The starting design is a 64-residue minibinder that lays two helices against an Actinomycetes protein N-acetyltransferase of the RimJ/RimL family.

Starting design: NNLTPEERKAKFLELLDELTELVADYKAEIAEHNDRKTPEAKAMKKHIHEVWKEMMKYSRGLVD

Target: MPDLELDETTVLCGRGLVLRTWLPEDGDALLQACQDPEIQRWTTLPSPYLPEHAEMFLTVCALRWVQGLATFAVVDPDDTELLGSISFVGLPEEGVVEIGYWIAPQARGRGVATAAVRLISDWALDELGFNRVEWQAYVGNNTSRRVAERCGFTFEGMLRGRGYQRGKFHDIWIAGLLHDDPRPDVPDAV

Folding the sequences together gives this model.
């Protein structure tokens, strides 16, 4: 496994967003966002999502950074509103990292997902030296697939029965973005 | 292991407490020597990784 040296004080700024590590004061907004049925439908977050789950997540964030699992809150640069979450998913392999995200319900339709995925992907490829960023989603998550496509990910197929969510196996889509792939311009989040 | 959900949660929390202590020690070690690449820092990180993997066996329904 590569010895990835991450700093939890890392901040990625641009495209109308700030990506920073989670803070204890994010707890109420985290809890509120994770009540959303669409987040629960497309992720492996606990369901129902309870206050103890938010507390555990915030405690685990610092540990994730030590493991090389960058874990960002996506926030509005002007008023620090929580817009979503974006992170490395699973321990990085040699030159390869998977990303995952969710967007708070009030922040949807504002280009946040696309901007956040561009920021973390550029950072992973250009600053951290990864060769490949991976995206996966449950089959049927068309919104997430469009985000990956807008960010220049190449769709690679469907993995049958590969995803596990709440006691059931699901088909998942997979796409990749390589260091030297073209990266289309994306608009700033609004 | 046929642990109850309560026993699984208790095991997760026990390992989380241990891991929190290990990470604090690791951060102190790298701050003292200003170096993440010493044999001691690398051994600490490897041990943290091992405990993390054990903790994650109990994480279902809690953080994932």
């Amino acid at each position: 496994m590569p010895d990835l040296e991450l700093d939890e004080t890392t901040v990625l700024c641009g495209r109308g967003l700030v990506l920073r590590t989670w803070l204890p004061e994010d707890g109420d907004a985290l809890l509120q966002a994770c009540q959303d049925p669409e987040i629960q439908r497309w992720t492996t977050l606990p369901s129902p999502y309870l206050p103890e789950h938010a507390e555990m997540f915030l405690t685990v964030c610092a540990l994730r950074w030590v493991q090389g699992l960058a874990t960002f809150a996506v926030v509005d640069p002007d008023d620090t509103e929580l817009l979503g979450s974006i992170s490395f998913v699973g321990l990085p392999e040699e030159g390869v990292v998977e990303i995952g995200y969710w967007i708070a319900p009030q922040a949807r339709g504002r280009g946040v997902a696309t901007a956040a995925v561009r920021l973390i992907s550029d950072w992973a490829l250009d600053e951290l030296g990864f060769n490949r960023v991976e995206w996966q989603a449950y089959v049927g998550n068309n919104t997430s697939r469009r985000v990956a496509e807008r960010c220049g990910f190449t769709f690679e197929g469907m993995l049958r029965g590969r995803g596990y969510q709440r006691g059931k196996f699901h088909d998942i889509w997979i796409a990749g973005l390589l260091h030297d792939d073209p990266r289309p311009d994306v608009p700033d989040a609004v | 292991n046929n642990l109850t959900p309560e026993e699984r949660k208790a095991k997760f929390l026990e390992l989380l407490d241990e891991l929190t202590e290990l990470v604090a020690d690791y951060k102190a070690e790298i701050a003292e020597h200003n170096d993440r690449k010493t044999p001691e820092a690398k051994a600490m990180k490897k041990h943290i990784h091992e405990v993390w993997k054990e903790m994650m066996k109990y994480s279902r329904g809690l953080v994932d």

Every structure here is predicted, and each judgment of binding is computed from the modelled interface rather than measured.

On the binder's first helix, Leu16, Leu19, Val23 and Tyr26 follow a largely nonpolar stretch of target helix formed by Thr59, Val60, Leu63 and Val66. Binder Lys9 and Lys27 form salt bridges with target Glu52 and Glu8, respectively. From the second helix, Trp52 lies across target Val60, Leu63, Arg64, Gln67 and Leu69, while His49 hydrogen-bonds to target Gln67. The binder's tail reaches target Met56 and Tyr164.

The first design puts alanine in place of Phe12, which grazes target Met56, and tryptophan in place of Tyr26, which rests on target Val66. It is predicted to bind far worse, and no reliable placement on the target emerges. Losing the phenylalanine ring may loosen the binder, or the larger tryptophan may fit poorly; the pair does not separate these possibilities.

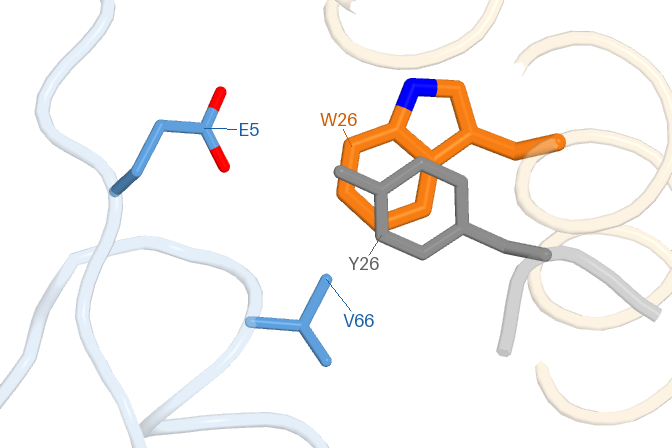
Tryptophan in place of Tyr26 near target Glu5 and Val66, with the old side chain gray, the new one orange and target residues blue. Dashes in these pictures mark polar contacts in a single prediction; a bond that most other predictions lack is treated as absent in the text.

Next comes lysine in place of Arg36, a loop residue lying against target Glu5. The mutation is predicted to be tolerated, with no gain, and the starting design stays. Lysine meets the same glutamate, so one long, positive side chain apparently serves as well as another.

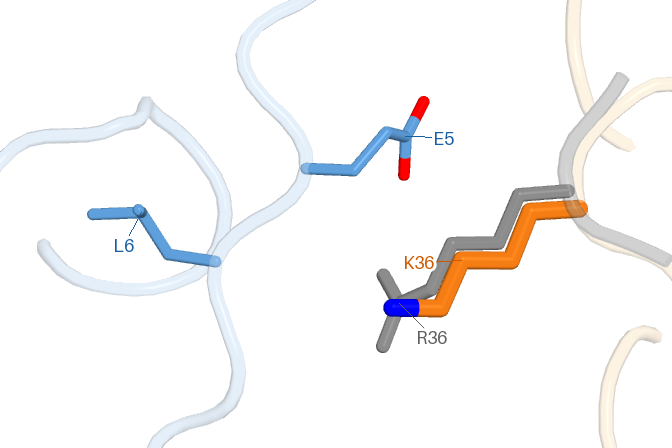
Lysine in place of Arg36, with target Glu5 and Leu6.

Tyrosine in place of Arg36, beside target Glu5, is paired with methionine in place of Leu62, which sits against target Met56. The predicted effect is neutral, and the pair is not kept. Tyr36 holds the Glu5 contact, while Met62 only brushes target Pro46, His53 and Met56. Binder Phe12 and Leu16 settle against Met56, and Tyr26 gains a hydrogen bond to Glu5. Gains and losses may cancel.

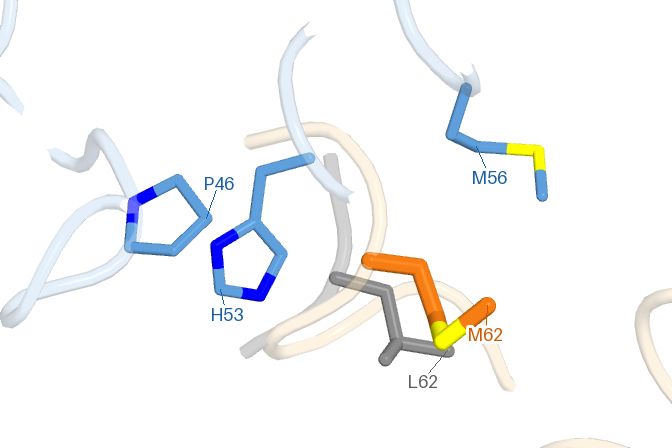
Methionine in place of Leu62, with target Pro46, His53 and Met56.

Isoleucine goes in place of Val23, which nestles against target Leu63 and Val66. Predicted binding is far worse than for the starting design, and the binder's position becomes uncertain. Isoleucine adds just one carbon, which suggests a tight space, although there are no dependable contacts to confirm this.

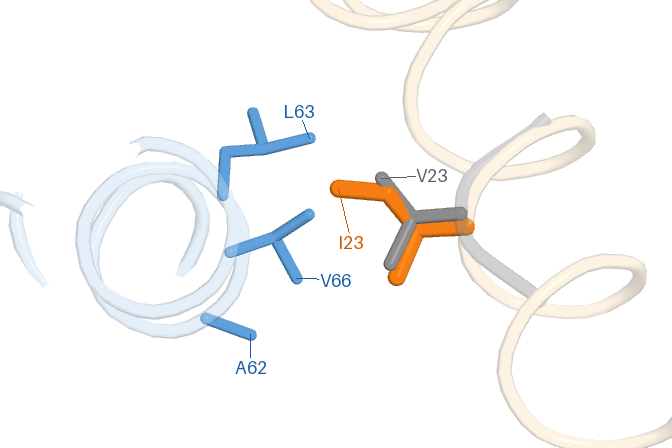
Isoleucine in place of Val23, with target Ala62, Leu63 and Val66.

Phenylalanine in place of Leu62 changes a tail contact with target Met56. This design is predicted to bind worse. The ring only skims target Pro46 and His53, while binder Phe12 closes on Met56. A rigid aromatic group probably fits this spot less well than leucine.

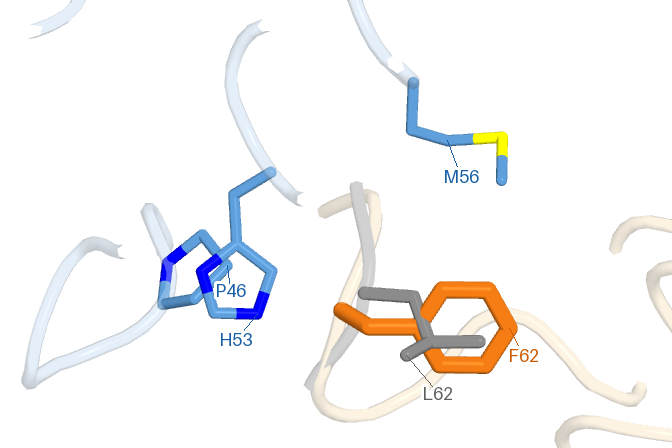
Phenylalanine in place of Leu62, with target Pro46, His53 and Met56.

Another design has tryptophan in place of Phe12, lightly touching target Met56, and methionine in place of Lys45, which hydrogen-bonds to the backbone of target Leu4. The predicted effect is strongly negative, with no trustworthy bound arrangement. Methionine cannot donate that hydrogen bond and tryptophan may crowd its neighbours, so either could be responsible.

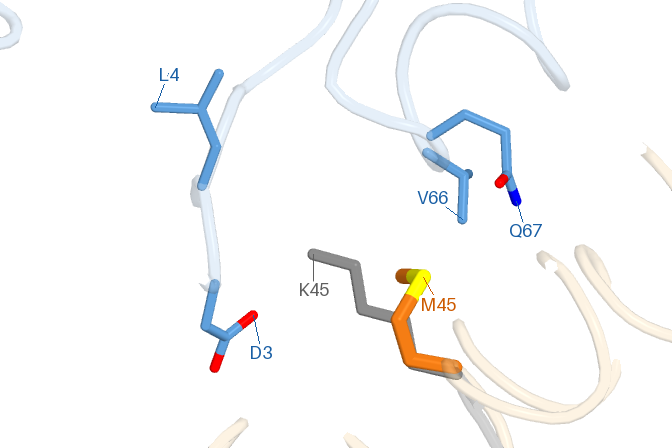
Methionine in place of Lys45, overlaid on the earlier design's pose, with target Asp3, Leu4, Val66 and Gln67.

Tyrosine in place of Arg36, against target Glu5, now appears alone. It is predicted to bind better and becomes the best design so far. Tyr36 keeps that contact, and hydrogen bonds form from binder Tyr26 to target Glu5 and from binder Lys45 to the backbone of target Val66. The ring may help seat this end of the binder. In the earlier pairing, Met62 seems to have offset the benefit.

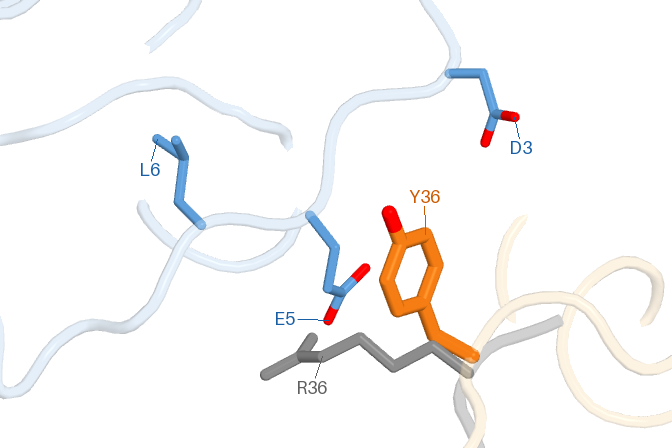
Tyrosine in place of Arg36, with target Asp3, Glu5 and Leu6.

With Tyr36 carried forward, isoleucine goes in place of Leu13, which grazes target Met56, and histidine in place of Arg60, which lies against target Tyr164. The pair is predicted to be damaging. Ile13 still only grazes Met56, His60 hardly reaches Tyr164, and binder Leu62 loses its hold on Met56. A loosened tail is plausible, though neither mutation is isolated.

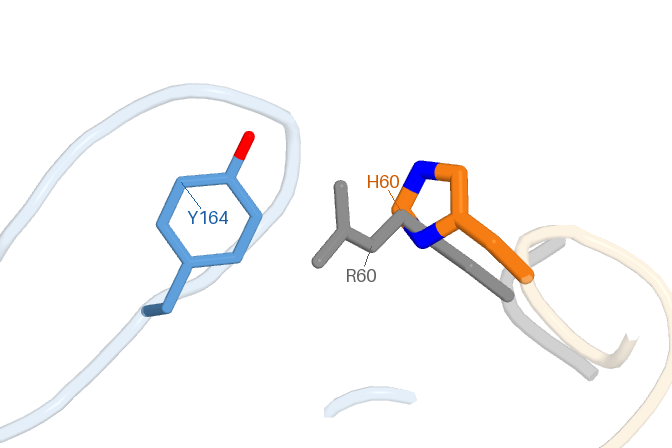
Histidine in place of Arg60, with target Tyr164.

Histidine in place of Lys9 alters a residue that forms a salt bridge with target Glu52 and, in the best design so far, leans on target Met56. Binding is predicted to be much worse. His9 finds no lasting partner, binder Leu16 shifts from target Thr59 to Met56, and binder Leu62 and Val63 slip off Met56. Shorter and mostly uncharged, histidine probably cannot anchor this end.

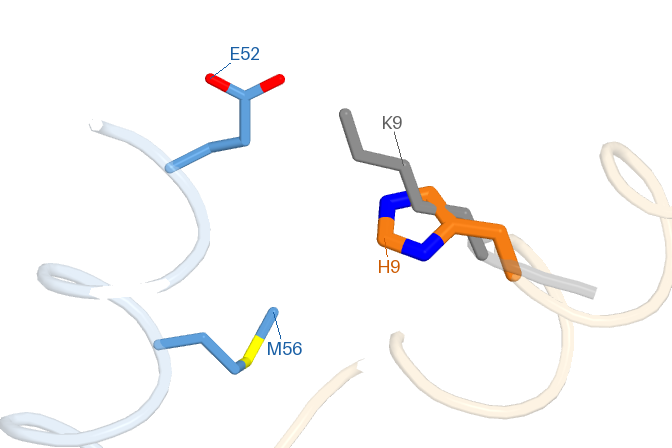
Histidine in place of Lys9, with target Glu52 and Met56.

The next mutation is tryptophan in place of Leu62, against target Met56. Its predicted effect is negative. Trp62 keeps the contact, binder Leu16 joins it, and His49 presses against target Gln67, but binder Trp52 loses target Val60. Accommodating the large ring may disturb the centre of the interface.

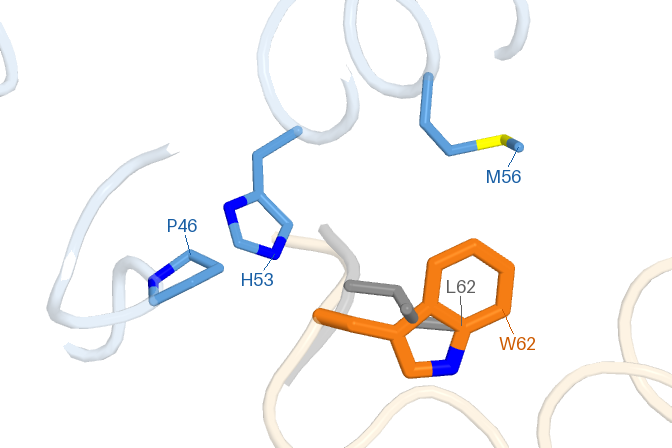
Tryptophan in place of Leu62, with target Pro46, His53 and Met56.

Glutamine goes in place of Thr20, which only just reaches target Thr59 and Leu63. The mutation is predicted to be advantageous and joins Tyr36 in the best design so far. Gln20 lies against target Leu63, probably because its longer carbon chain spans the gap while its amide can stay near water.

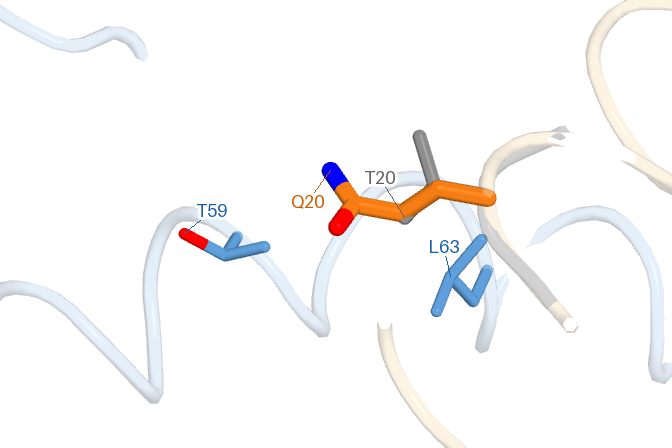
Glutamine in place of Thr20, with target Thr59 and Leu63.

Methionine in place of Leu13, at the edge of target Met56, comes with isoleucine in place of Arg60, the partner of target Tyr164. This design is predicted to bind far worse. Met13 makes fuller contact with Met56, while Ile60 has no stable target contact. Losing Tyr164 could contribute, but the contacts alone do not explain so large a drop.

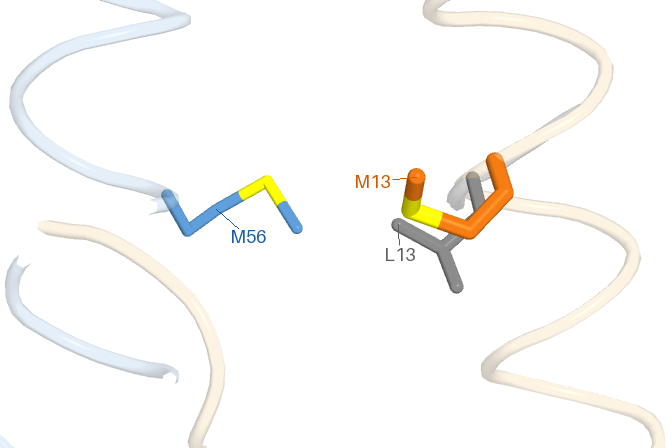
Methionine in place of Leu13, with target Met56.

Tryptophan goes in place of Tyr26, which hydrogen-bonds to target Glu5 and rests on both it and Val66, together with isoleucine in place of Val63, which touches target Met56. The predicted effect is positive, and both are carried forward. Trp26 retains Val66 and Ile63 retains Met56. Binder Lys45 gains packing against Val66 but loses its bond to target Leu4, and the salt bridge from Lys27 to target Glu8 disappears. Added nonpolar surface may outweigh these polar losses, though neither mutation earns the credit alone. Since Trp26 is accommodated here, Ala12 looks the likelier problem in the first design.

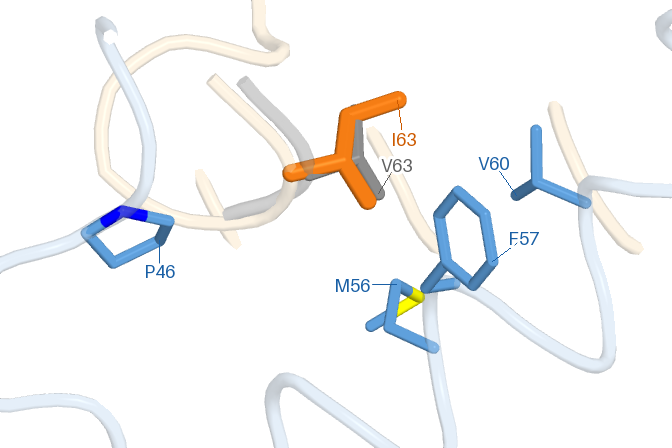
Isoleucine in place of Val63, with target Pro46, Met56, Phe57 and Val60.

Phenylalanine in place of Trp52 changes the ring spanning target Val60, Leu63, Arg64 and Gln67. It is predicted to bind worse than the best design so far. Phe52 picks up target Leu69 but loses Val60, which binder Ile63 now contacts. The broader tryptophan ring probably covers this patch more completely.

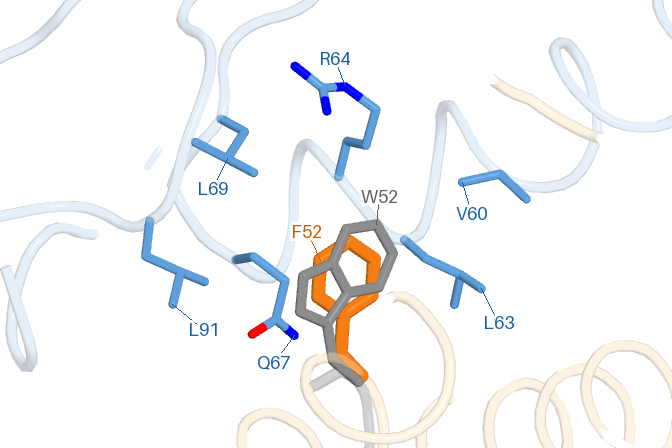
Phenylalanine in place of Trp52, with target Val60, Leu63, Arg64, Gln67, Leu69 and Leu91.

Isoleucine in place of Arg60, against target Tyr164, is now the sole mutation. Predicted binding is essentially unchanged, and arginine stays. Ile60 has no persistent partner and the salt bridge from Lys9 to target Glu52 is lost, while binder Ile63 gains target Val60, perhaps in compensation. This points toward Met13 in the earlier pair, although the surrounding design has since changed.

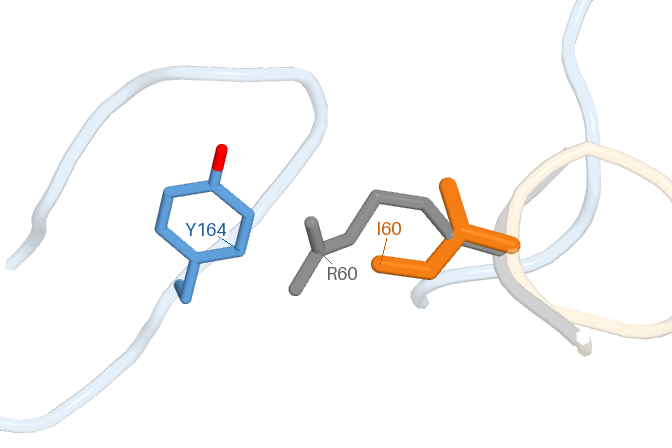
Isoleucine in place of Arg60, with target Tyr164.

Aspartate goes in place of Gly61, whose backbone hydrogen-bonds to target His53, and tyrosine in place of Leu62, which now only brushes target Pro46, His53 and Met56. Together they are predicted to be severely damaging. Both new residues make glancing contacts, and the hydrogen bond is gone. Binder Leu13 loses Met56, although Leu16, Ile63 and Asp64 gain target Met56, Val60 and Leu45, respectively. The tail may need glycine's flexibility, may again suit an aromatic ring poorly, or both.

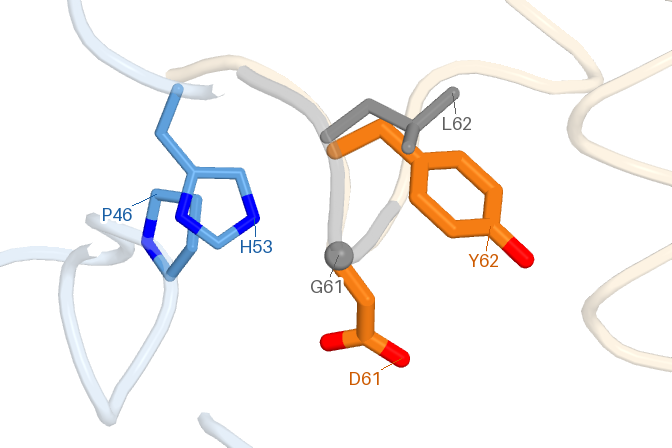
Aspartate in place of Gly61 and tyrosine in place of Leu62, with target Pro46 and His53.

Tryptophan in place of Arg60 again changes the neighbour of target Tyr164. Here the predicted effect is negative. Trp60 makes no sustained target contact, and binder Leu16 loses target Thr59 while Ile63 gains target Val60. Isoleucine also gave up Tyr164 and was tolerated, so the ring's bulk is a likelier cause than that loss.

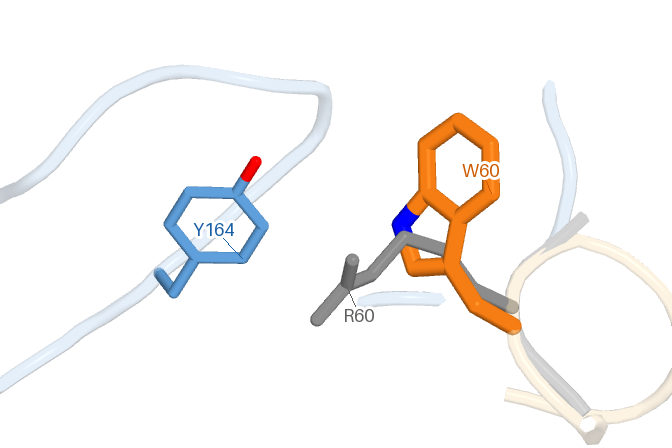
Tryptophan in place of Arg60, with target Tyr164.

Isoleucine in place of Val23, against target Leu63 and Val66, returns on the best design so far. It is predicted to bind worse and is not kept. Ile23 touches the same residues, and binder Ile63 gains target Val60. These contacts do not explain the decline, but both results at this position are consistent with a space sized for valine.

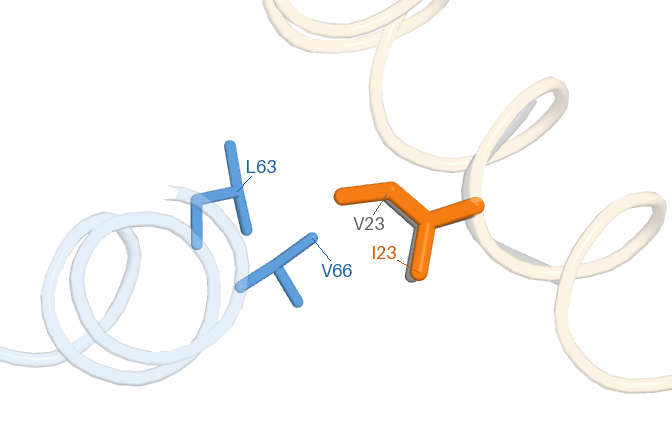
Isoleucine in place of Val23, with target Leu63 and Val66.

The best design overall carries Gln20, Trp26, Tyr36 and Ile63. It is predicted to bind far better than the starting design, and its interface is modelled with confidence.

Final design: NNLTPEERKAKFLELLDELQELVADWKAEIAEHNDYKTPEAKAMKKHIHEVWKEMMKYSRGLID

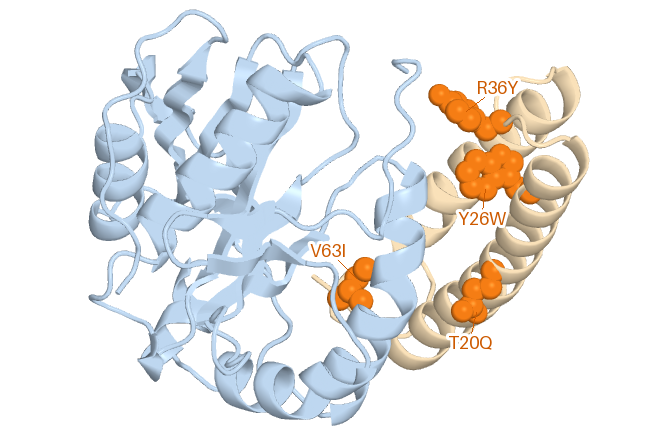
The final complex, with the target pale blue, the binder pale orange and side chains that differ from the start as orange spheres.

The predictions favor a binder that covers the target's helical face at Met56, Thr59, Val60, Leu63 and Val66 with closely fitted, mostly nonpolar side chains. Binder Phe12, Leu13, Leu16 and Leu19 supply much of that surface, alongside a compact valine at 23, the reach of glutamine at 20 and a broad tryptophan at 52. Trp26 and Ile63 are favored as a pair, and tyrosine is preferred over a positive side chain at 36. Around this centre, the modelled polar links run from binder Lys9 to target Glu52, Lys45 to target Glu5 and the Val66 backbone, His49 to target Gln67, and the Gly61 backbone to target His53.

On the binder, the predictions disfavor histidine at 9, isoleucine at 23, phenylalanine at 52, tryptophan at 60 and aromatic rings at 62. Replacing Phe12, Leu13, Lys45 or Gly61 also looks risky, though that evidence comes only from paired mutations.